Student: How can a nanobody grip a helical surface where exposed hydrophobic side chains lie among charged ones? The target is a four helix bundle protein from Flavobacteriales.

Target: MVLSKKGCNLLLMPLYIENVRRAIHSMLNDVVEQSFAHVLAYPVDDESAHRLIKKANKSLKRIVLQAKQDNLIQDENLKQAALRNCVKQAQRTSLELLSELQVLRRNQLTLKQ

Starting binder, numbered sequentially like the target: QVQLVESGGGLVQAGGSLRLSCVVSGSIDSINFKGWYRQAPGKQRELVAAISRDGSKKYVDSVKGRFTISKDNAKKTVYLQMNSLKPEDTADYFCNLWSTDDDIPRVWGQGTQVTVSS

Modelled complex:
């Protein structure tokens, strides 16, 4: 089971740490792929996109570390709530990073005019 | 610390082929993308091709169908196979990495010159 951009199917089922890690890595890959596509179109933004990718990795890996700690919670209900919060935080972080990329794109479209 | 060594450039006639190699040394545990860039005199360095950790490949439109990026993780090497070369492909070619875990700034190698004569 993998969290996708289309929805949060993972949030409707019991979470295991491997599902959480895989979902967060998928979100990182999505940020990276979209950043790369932008640089192919607008090479001047290469350094800005690279900094965005480093920011994404740092932010999302911090959440993976939190999830690993939350996975040690013995109360199953508290563990599930904590793991779901990690996925939600990672999703919000990913969307914020993609929004930053959209700012770069809008700037380039304006300069193209 | 990461070091990059490009090789395989040279002088070739239009329509010819070259294979560029990039050997990466140092810690690369967090490398998500490896890319080939080129820089013609008086122009900005531009990304030409990239390959992700999962093997996904992307190309600028001007080289699609002619260039192929590939990698050998065991040898820590990235390749650019360039076929049907055109004079407008003349440039210095560089490989570089998009590191996700590295606090060290990006380091560019010396590059390898490709000159395509008509």
């Amino acid at each position: 089971m993998v969290l996708s951009k289309k929805g949060c199917n993972l949030l409707l089922m019991p979470l295991y740490i491997e599902n959480v890690r895989r979902a967060i890595h998928s979100m990182l890959n999505d940020v990276v792929e979209q950043s790369f596509a932008h640089v192919l179109a607008y090479p001047v933004d290469d350094e800005s996109a690279h900094r965005l990718i480093k920011k994404a990795n740092k932010s999302l890996k911090r959440i993976v570390l939190q999830a690993k700690q939350d996975n040690l919670i013995q109360d199953e209900n508290l563990k599930q709530a904590a793991l779901r919060n990690c996925v939600k935080q990672a999703q919000r972080t990913s969307l914020e990073l993609l929004s930053e990329l959209q700012v770069l794109r809008r700037n380039q479209l304006t300069l193209k005019q | 610390q990461v070091q990059l060594v490009e090789s395989g450039g040279g002088l070739v006639q239009a329509g010819g082929s070259l294979r560029l190699s990039c050997v990466v040394s140092g810690s690369i545990d967090s490398i998500n993308f490896k890319g080939w860039y080129r820089q013609a005199p008086g122009k900005q360095r531009e990304l030409v091709a990239a390959i992700s950790r999962d093997g996904s490949k992307k190309y600028v439109d001007s080289v699609k169908g002619r260039f192929t990026i590939s990698k050998d993780n065991a040898k820590k090497t990235v390749y650019l196979q360039m076929n049907s070369l055109k004079p407008e492909d003349t440039a210095d070619y560089f490989c570089n990495l998009w590191s996700t875990d590295d606090d060290i700034p990006r380091v560019w190698g010396q590059g390898t010159q490709v000159t395509v004569s008509s």

Tutor: It must bury those side chains without stranding charges. Every gain or loss we discuss, like every structure, is computed rather than measured.

Student: Is binding up, down or flat with phenylalanine 33 to glutamine, serine 52 to threonine and tryptophan 98 to tyrosine?

Tutor: Predicted sharply up, making this the parent sequence. The starting binder has no reliable placement. Now all three residues, one per CDR loop, surround target Phe36. Gln33 also hydrogen-bonds to target Asn57, while Tyr98 lies against target His50 and Ile53. Their contributions cannot be separated.

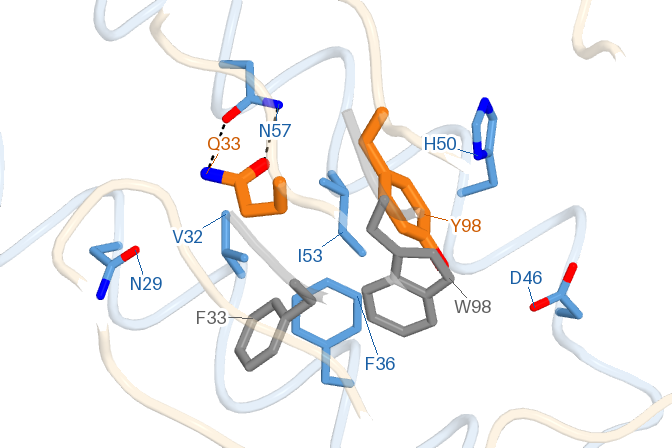
Tryptophan 98 to tyrosine and phenylalanine 33 to glutamine (old gray, new orange) near target Phe36 (blue). Each close-up shows one of several predicted models, with close polar atoms joined by dashes; a bond that most other predictions lack is treated as absent in the text.

Student: Do tyrosine 98 to asparagine, threonine 100 to arginine and aspartate 102 to proline strengthen or weaken the complex?

Tutor: They greatly weaken the modelled complex, leaving no dependable pose. Losing CDR3's tyrosine ring and its salt bridges to target Lys54 and Lys58 may explain it. After any loss, the parent sequence stays.

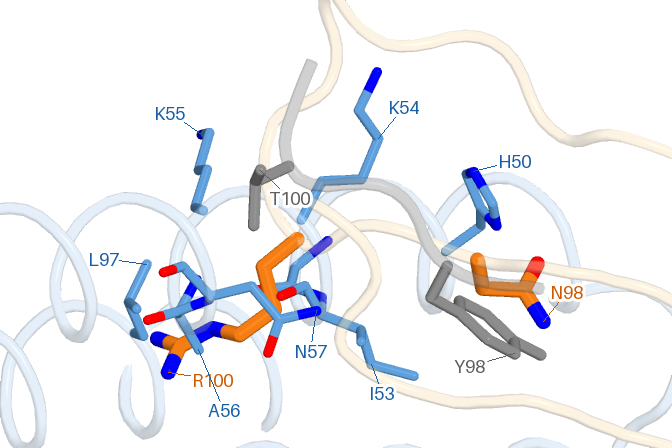
Asn98 and Arg100 substitutions, overlaid near target Ile53 and Asn57.

Student: Will isoleucine 31 to leucine and arginine 53 to serine let the binder engage more strongly?

Tutor: Yes, by prediction, and both carry forward. The old contacts with target Lys61 and His25 disappear, but binder Ile104 and Arg106 gain hydrogen bonds to target Lys54 and His50, suggesting an indirect benefit.

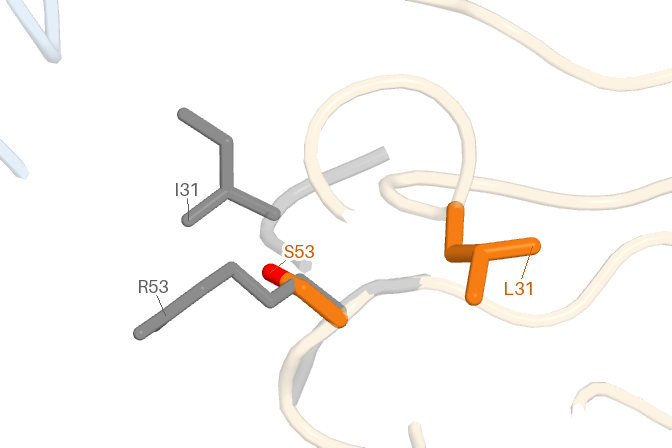
Leu31 and Ser53 substitutions, with the earlier binder superimposed.

Student: With asparagine 96 to glycine and tyrosine 98 to glutamate, does the variant bind more tightly than the parent sequence?

Tutor: No, predicted binding is far weaker, with no credible placement. Asn96 contributes little contact, but glutamate would put a charge where Tyr98 meets hydrophobic side chains, probably a costly burial.

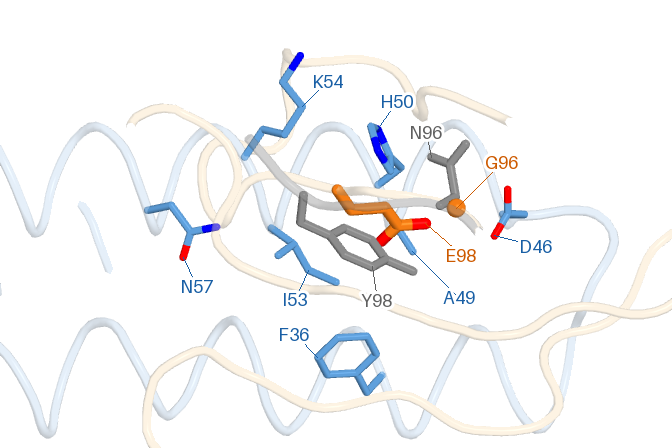
Glu98 and Gly96 substitutions, overlaid near target Phe36 and His50.

Student: Do aspartate 29 to glutamine, alanine 50 to valine, lysine 58 to arginine and tyrosine 98 to glutamine destabilize the association?

Tutor: Yes, greatly, in the model. Val50 and Arg58 preserve their predecessors' contacts. However, CDR1 loses its salt bridge to target Lys61, and Gln98 replaces broad ring packing with a hydrogen bond to target His50.

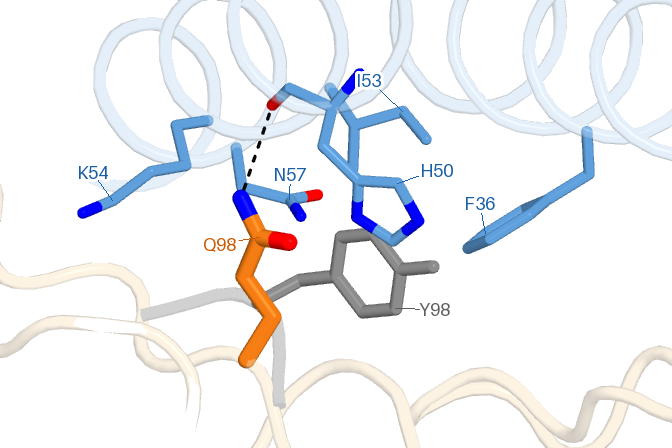
The Gln98 substitution near target Phe36 and His50.

Student: Do glutamine 33 to proline, tyrosine 98 to tryptophan and aspartate 102 to asparagine cost us anything?

Tutor: Yes, predicted binding falls. Trp98 packs widely, but proline cannot donate glutamine's hydrogen bond to target Asn57, and neutral Asn102 forfeits the salt bridge to target Lys58.

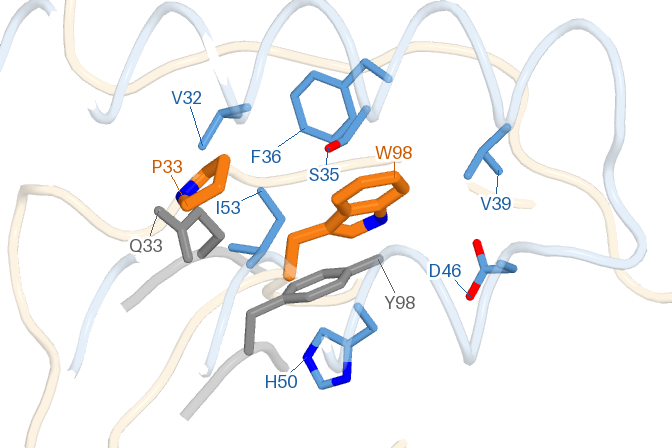
Trp98 and Pro33 substitutions near target Val32 and Phe36.

Student: Up, down or flat for aspartate 29 to serine, glutamine 33 to tyrosine, lysine 58 to tyrosine and serine 99 to aspartate?

Tutor: Computed binding is far down. Both tyrosines find packing, but salt bridges to target Lys61 and Glu33 vanish, and Tyr98 leaves target Ile53. The added bulk may disturb the fit.

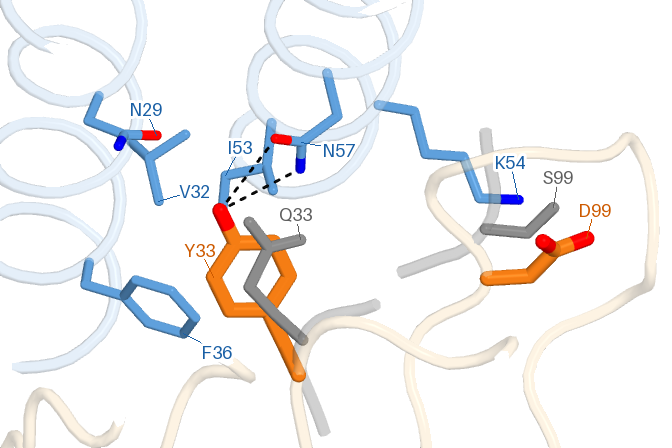
Tyr33 and Asp99 substitutions near target Phe36 and Lys54.

Student: Is the complex stronger or weaker with aspartate 29 to serine, serine 99 to glycine, threonine 100 to glycine and arginine 106 to lysine?

Tutor: Predicted much weaker, with no settled pose. Arg106 normally bridges target Asp46 and Glu47 while contacting His50, which lysine may not manage. Asp29's charge also goes, and the glycines could loosen CDR3.

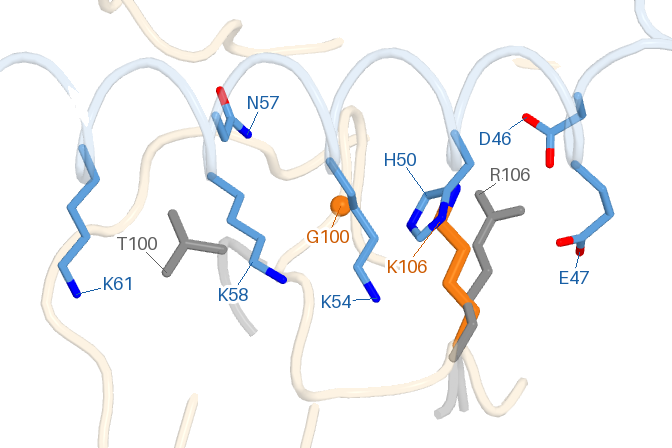
Lys106 and Gly100 substitutions, overlaid near target Asp46 and Asn57.

Student: Will tyrosine 98 to phenylalanine, threonine 100 to valine, aspartate 101 to threonine and aspartate 102 to serine strengthen engagement?

Tutor: No, expected engagement is far weaker. Phe98 retains the ring packing, but positions 98 and 100 release target Asn57. Removing both acids probably also reduces attraction to the target's lysines.

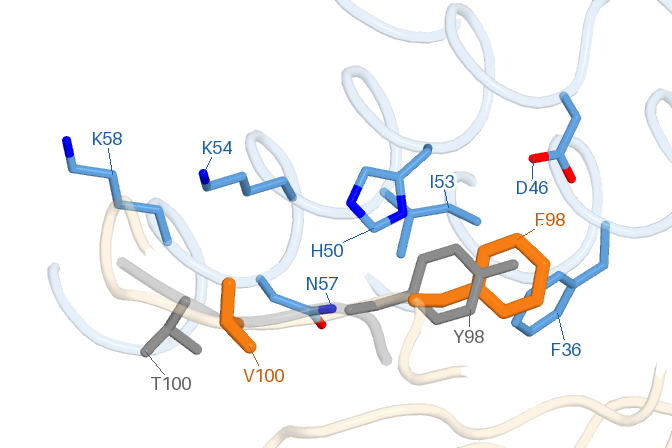
Phe98 and Val100 substitutions near target Ile53 and Asn57.

Student: Is binding tighter with aspartate 29 to threonine, tyrosine 59 to valine and tyrosine 98 to methionine?

Tutor: No, it is predicted much weaker. Flexible Met98 still packs, but the binder shifts, losing the salt bridge to target Lys61 and hydrogen bonds to target Asn57.

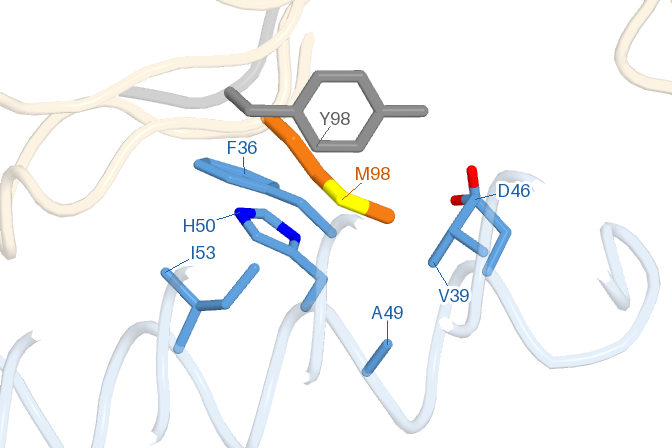
The Met98 substitution near target Phe36, with the earlier binder superimposed.

Student: Do aspartate 54 to glycine, lysine 58 to serine, threonine 100 to glycine and isoleucine 104 to alanine make the association less stable?

Tutor: No, modelled stability rises, and this becomes the parent sequence. Ser58 gives up a salt bridge to target Glu33, while Ala104 keeps the backbone bond to target Lys54. Smaller side chains may allow better seating: Gln33 now reaches target Ile53, and Thr52 hydrogen-bonds to target Asn29.

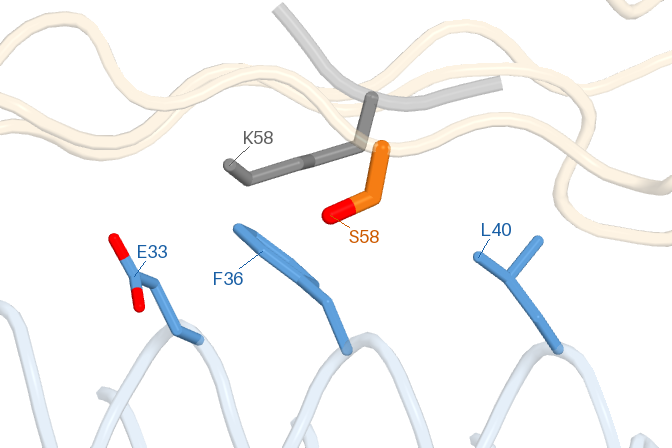
The Ser58 substitution near target Glu33, Phe36 and Leu40.

Student: Is there a cost to leucine 31 to glycine, threonine 52 to valine and tyrosine 98 to phenylalanine?

Tutor: Yes, a large predicted one. In this parent sequence Leu31 rests against target His25, Leu28 and Lys61, contacts glycine loses. Valine lacks threonine's hydroxyl for target Asn29. Phe98 keeps tyrosine's contacts, so seems less suspect.

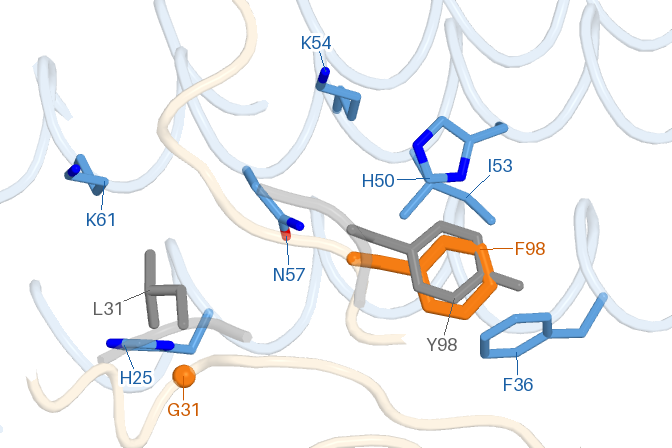
Phe98 and Gly31 substitutions near target Phe36 and His25.

Student: Up, down or flat with serine 58 to tyrosine and serine 99 to glycine?

Tutor: Steeply down, by prediction. Tyr58 gains contacts with target Glu33 and Phe36, but Thr52 loses target Asn29 and Val32. The ring may displace its CDR2 neighbor.

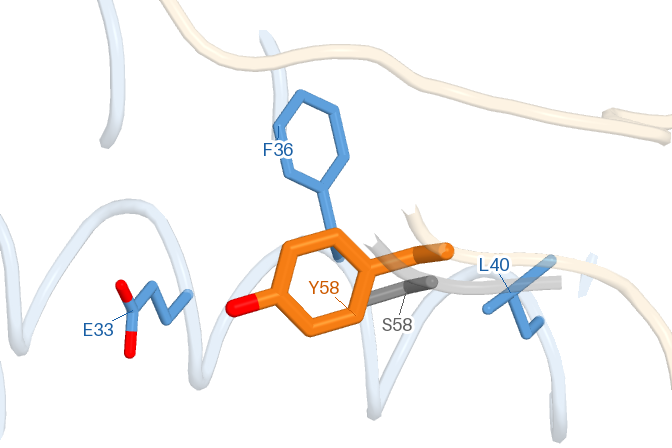
The Tyr58 substitution near target Glu33 and Phe36.

Student: Do leucine 31 to valine, lysine 34 to isoleucine and serine 56 to glycine strengthen or weaken the complex?

Tutor: They weaken it greatly in the model. Shorter Val31 loses leucine's packing, Gly56 loses hydrogen bonds to target Asn29 and Glu33, and Asp29 parts from target Lys61.

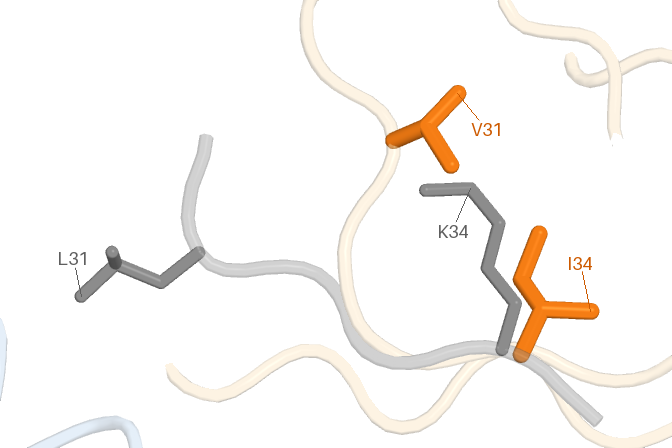
Val31 and Ile34 substitutions, with the earlier binder superimposed.

Student: Will isoleucine 51 to methionine, leucine 97 to phenylalanine and serine 99 to phenylalanine give stronger engagement?

Tutor: No, far weaker is predicted, without a trustworthy pose. The original residues make only glancing or backbone contacts, so there may be no room for rings.

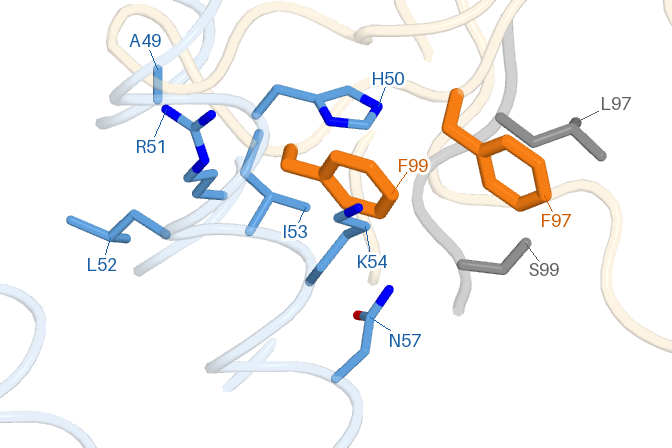
Phe99 and Phe97 substitutions, overlaid near target His50 and Lys54.

Student: Does binding tighten with asparagine 32 to serine, tyrosine 98 to tryptophan, serine 99 to glycine and glycine 100 to aspartate?

Tutor: No, computed binding weakens. Trp98 keeps tyrosine's packing partners but loses the backbone hydrogen bond to target Asn57. The other new residues merely graze the target.

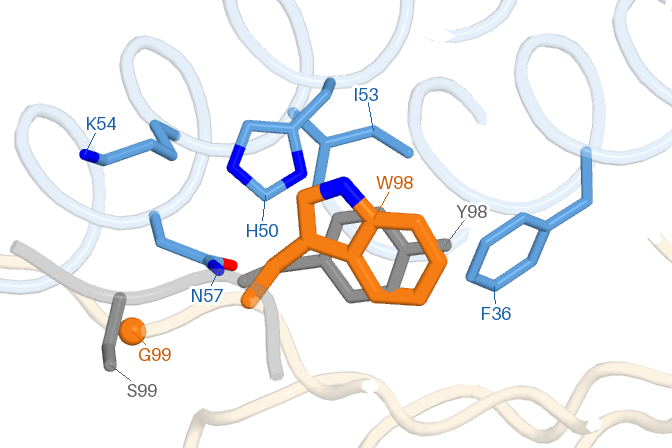
Trp98 and Gly99 substitutions near target Ile53 and Asn57.

Student: Do threonine 52 to tyrosine and serine 58 to valine reduce the association's stability?

Tutor: Yes, severely, in the prediction. Val58 adds hydrophobic contact with target Phe36 and Leu40, but CDR2 loses hydrogen bonds to target Asn29 and Glu33, apparently a poor exchange.

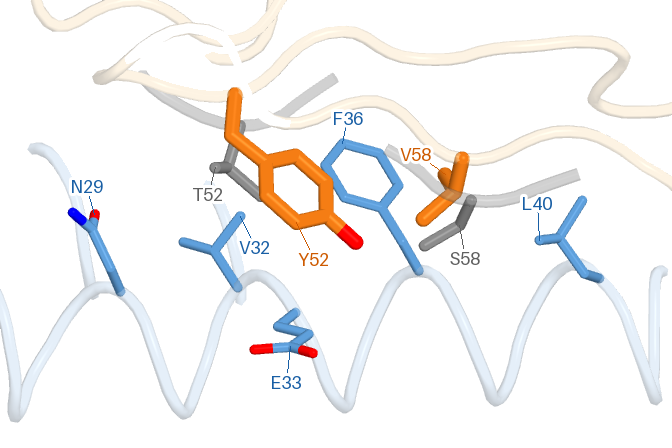
Tyr52 and Val58 substitutions near target Glu33 and Phe36.

Student: Do glutamine 33 to alanine and arginine 106 to lysine cost any binding?

Tutor: Yes, the predicted loss is large, and placement becomes uncertain. Alanine lacks glutamine's reach and amide, while lysine lacks arginine's broad guanidinium group for pairing with neighboring acids. Either could be responsible.

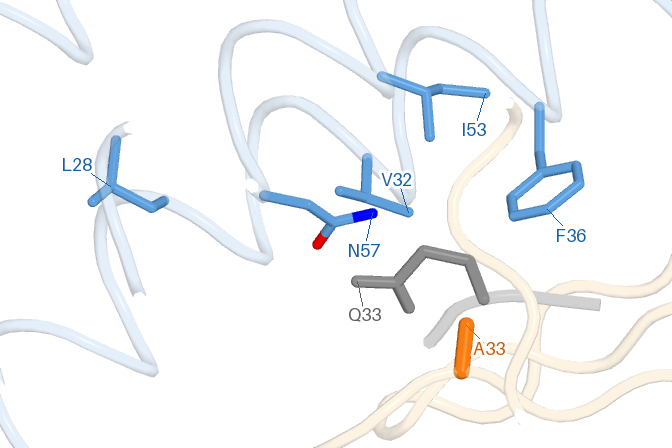
The Ala33 substitution near target Val32, Phe36 and Asn57.

Student: Which design comes out best?

Tutor: The parent sequence that introduces Gly54, Ser58, Gly100 and Ala104. It has a confidently modelled interface and is predicted to bind far better than the start.

Its sequence: QVQLVESGGGLVQAGGSLRLSCVVSGSIDSLNQKGWYRQAPGKQRELVAAITSGGSKSYVDSVKGRFTISKDNAKKTVYLQMNSLKPEDTADYFCNLYSGDDDAPRVWGQGTQVTVSS

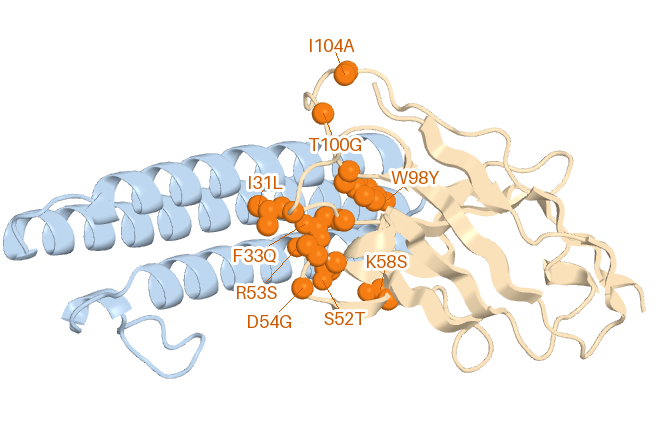
The final complex, target pale blue and binder pale orange, with substituted side chains as orange spheres.

Student: What does this target want from a binder?

Tutor: The predictions favor surrounding target Phe36 with a ring at binder position 98, preferably tyrosine, an amide at 33 and a small hydroxyl side chain at 52. That packing comes with hydrogen bonds: Gln33 and Tyr98's backbone to target Asn57, and Thr52 and Ser56 to target Asn29. Leu31 adds hydrophobic reach.

They also favor complementary charges, with Arg106 facing target Asp46 and Glu47, and Asp29 and Asp101 facing target Lys61 and Lys58. They disfavor nonaromatic residues at binder position 98, rings at 52, 58 or 99, and packing gained at the expense of polar contacts. Since every variant combines substitutions, each single-position preference remains an inference.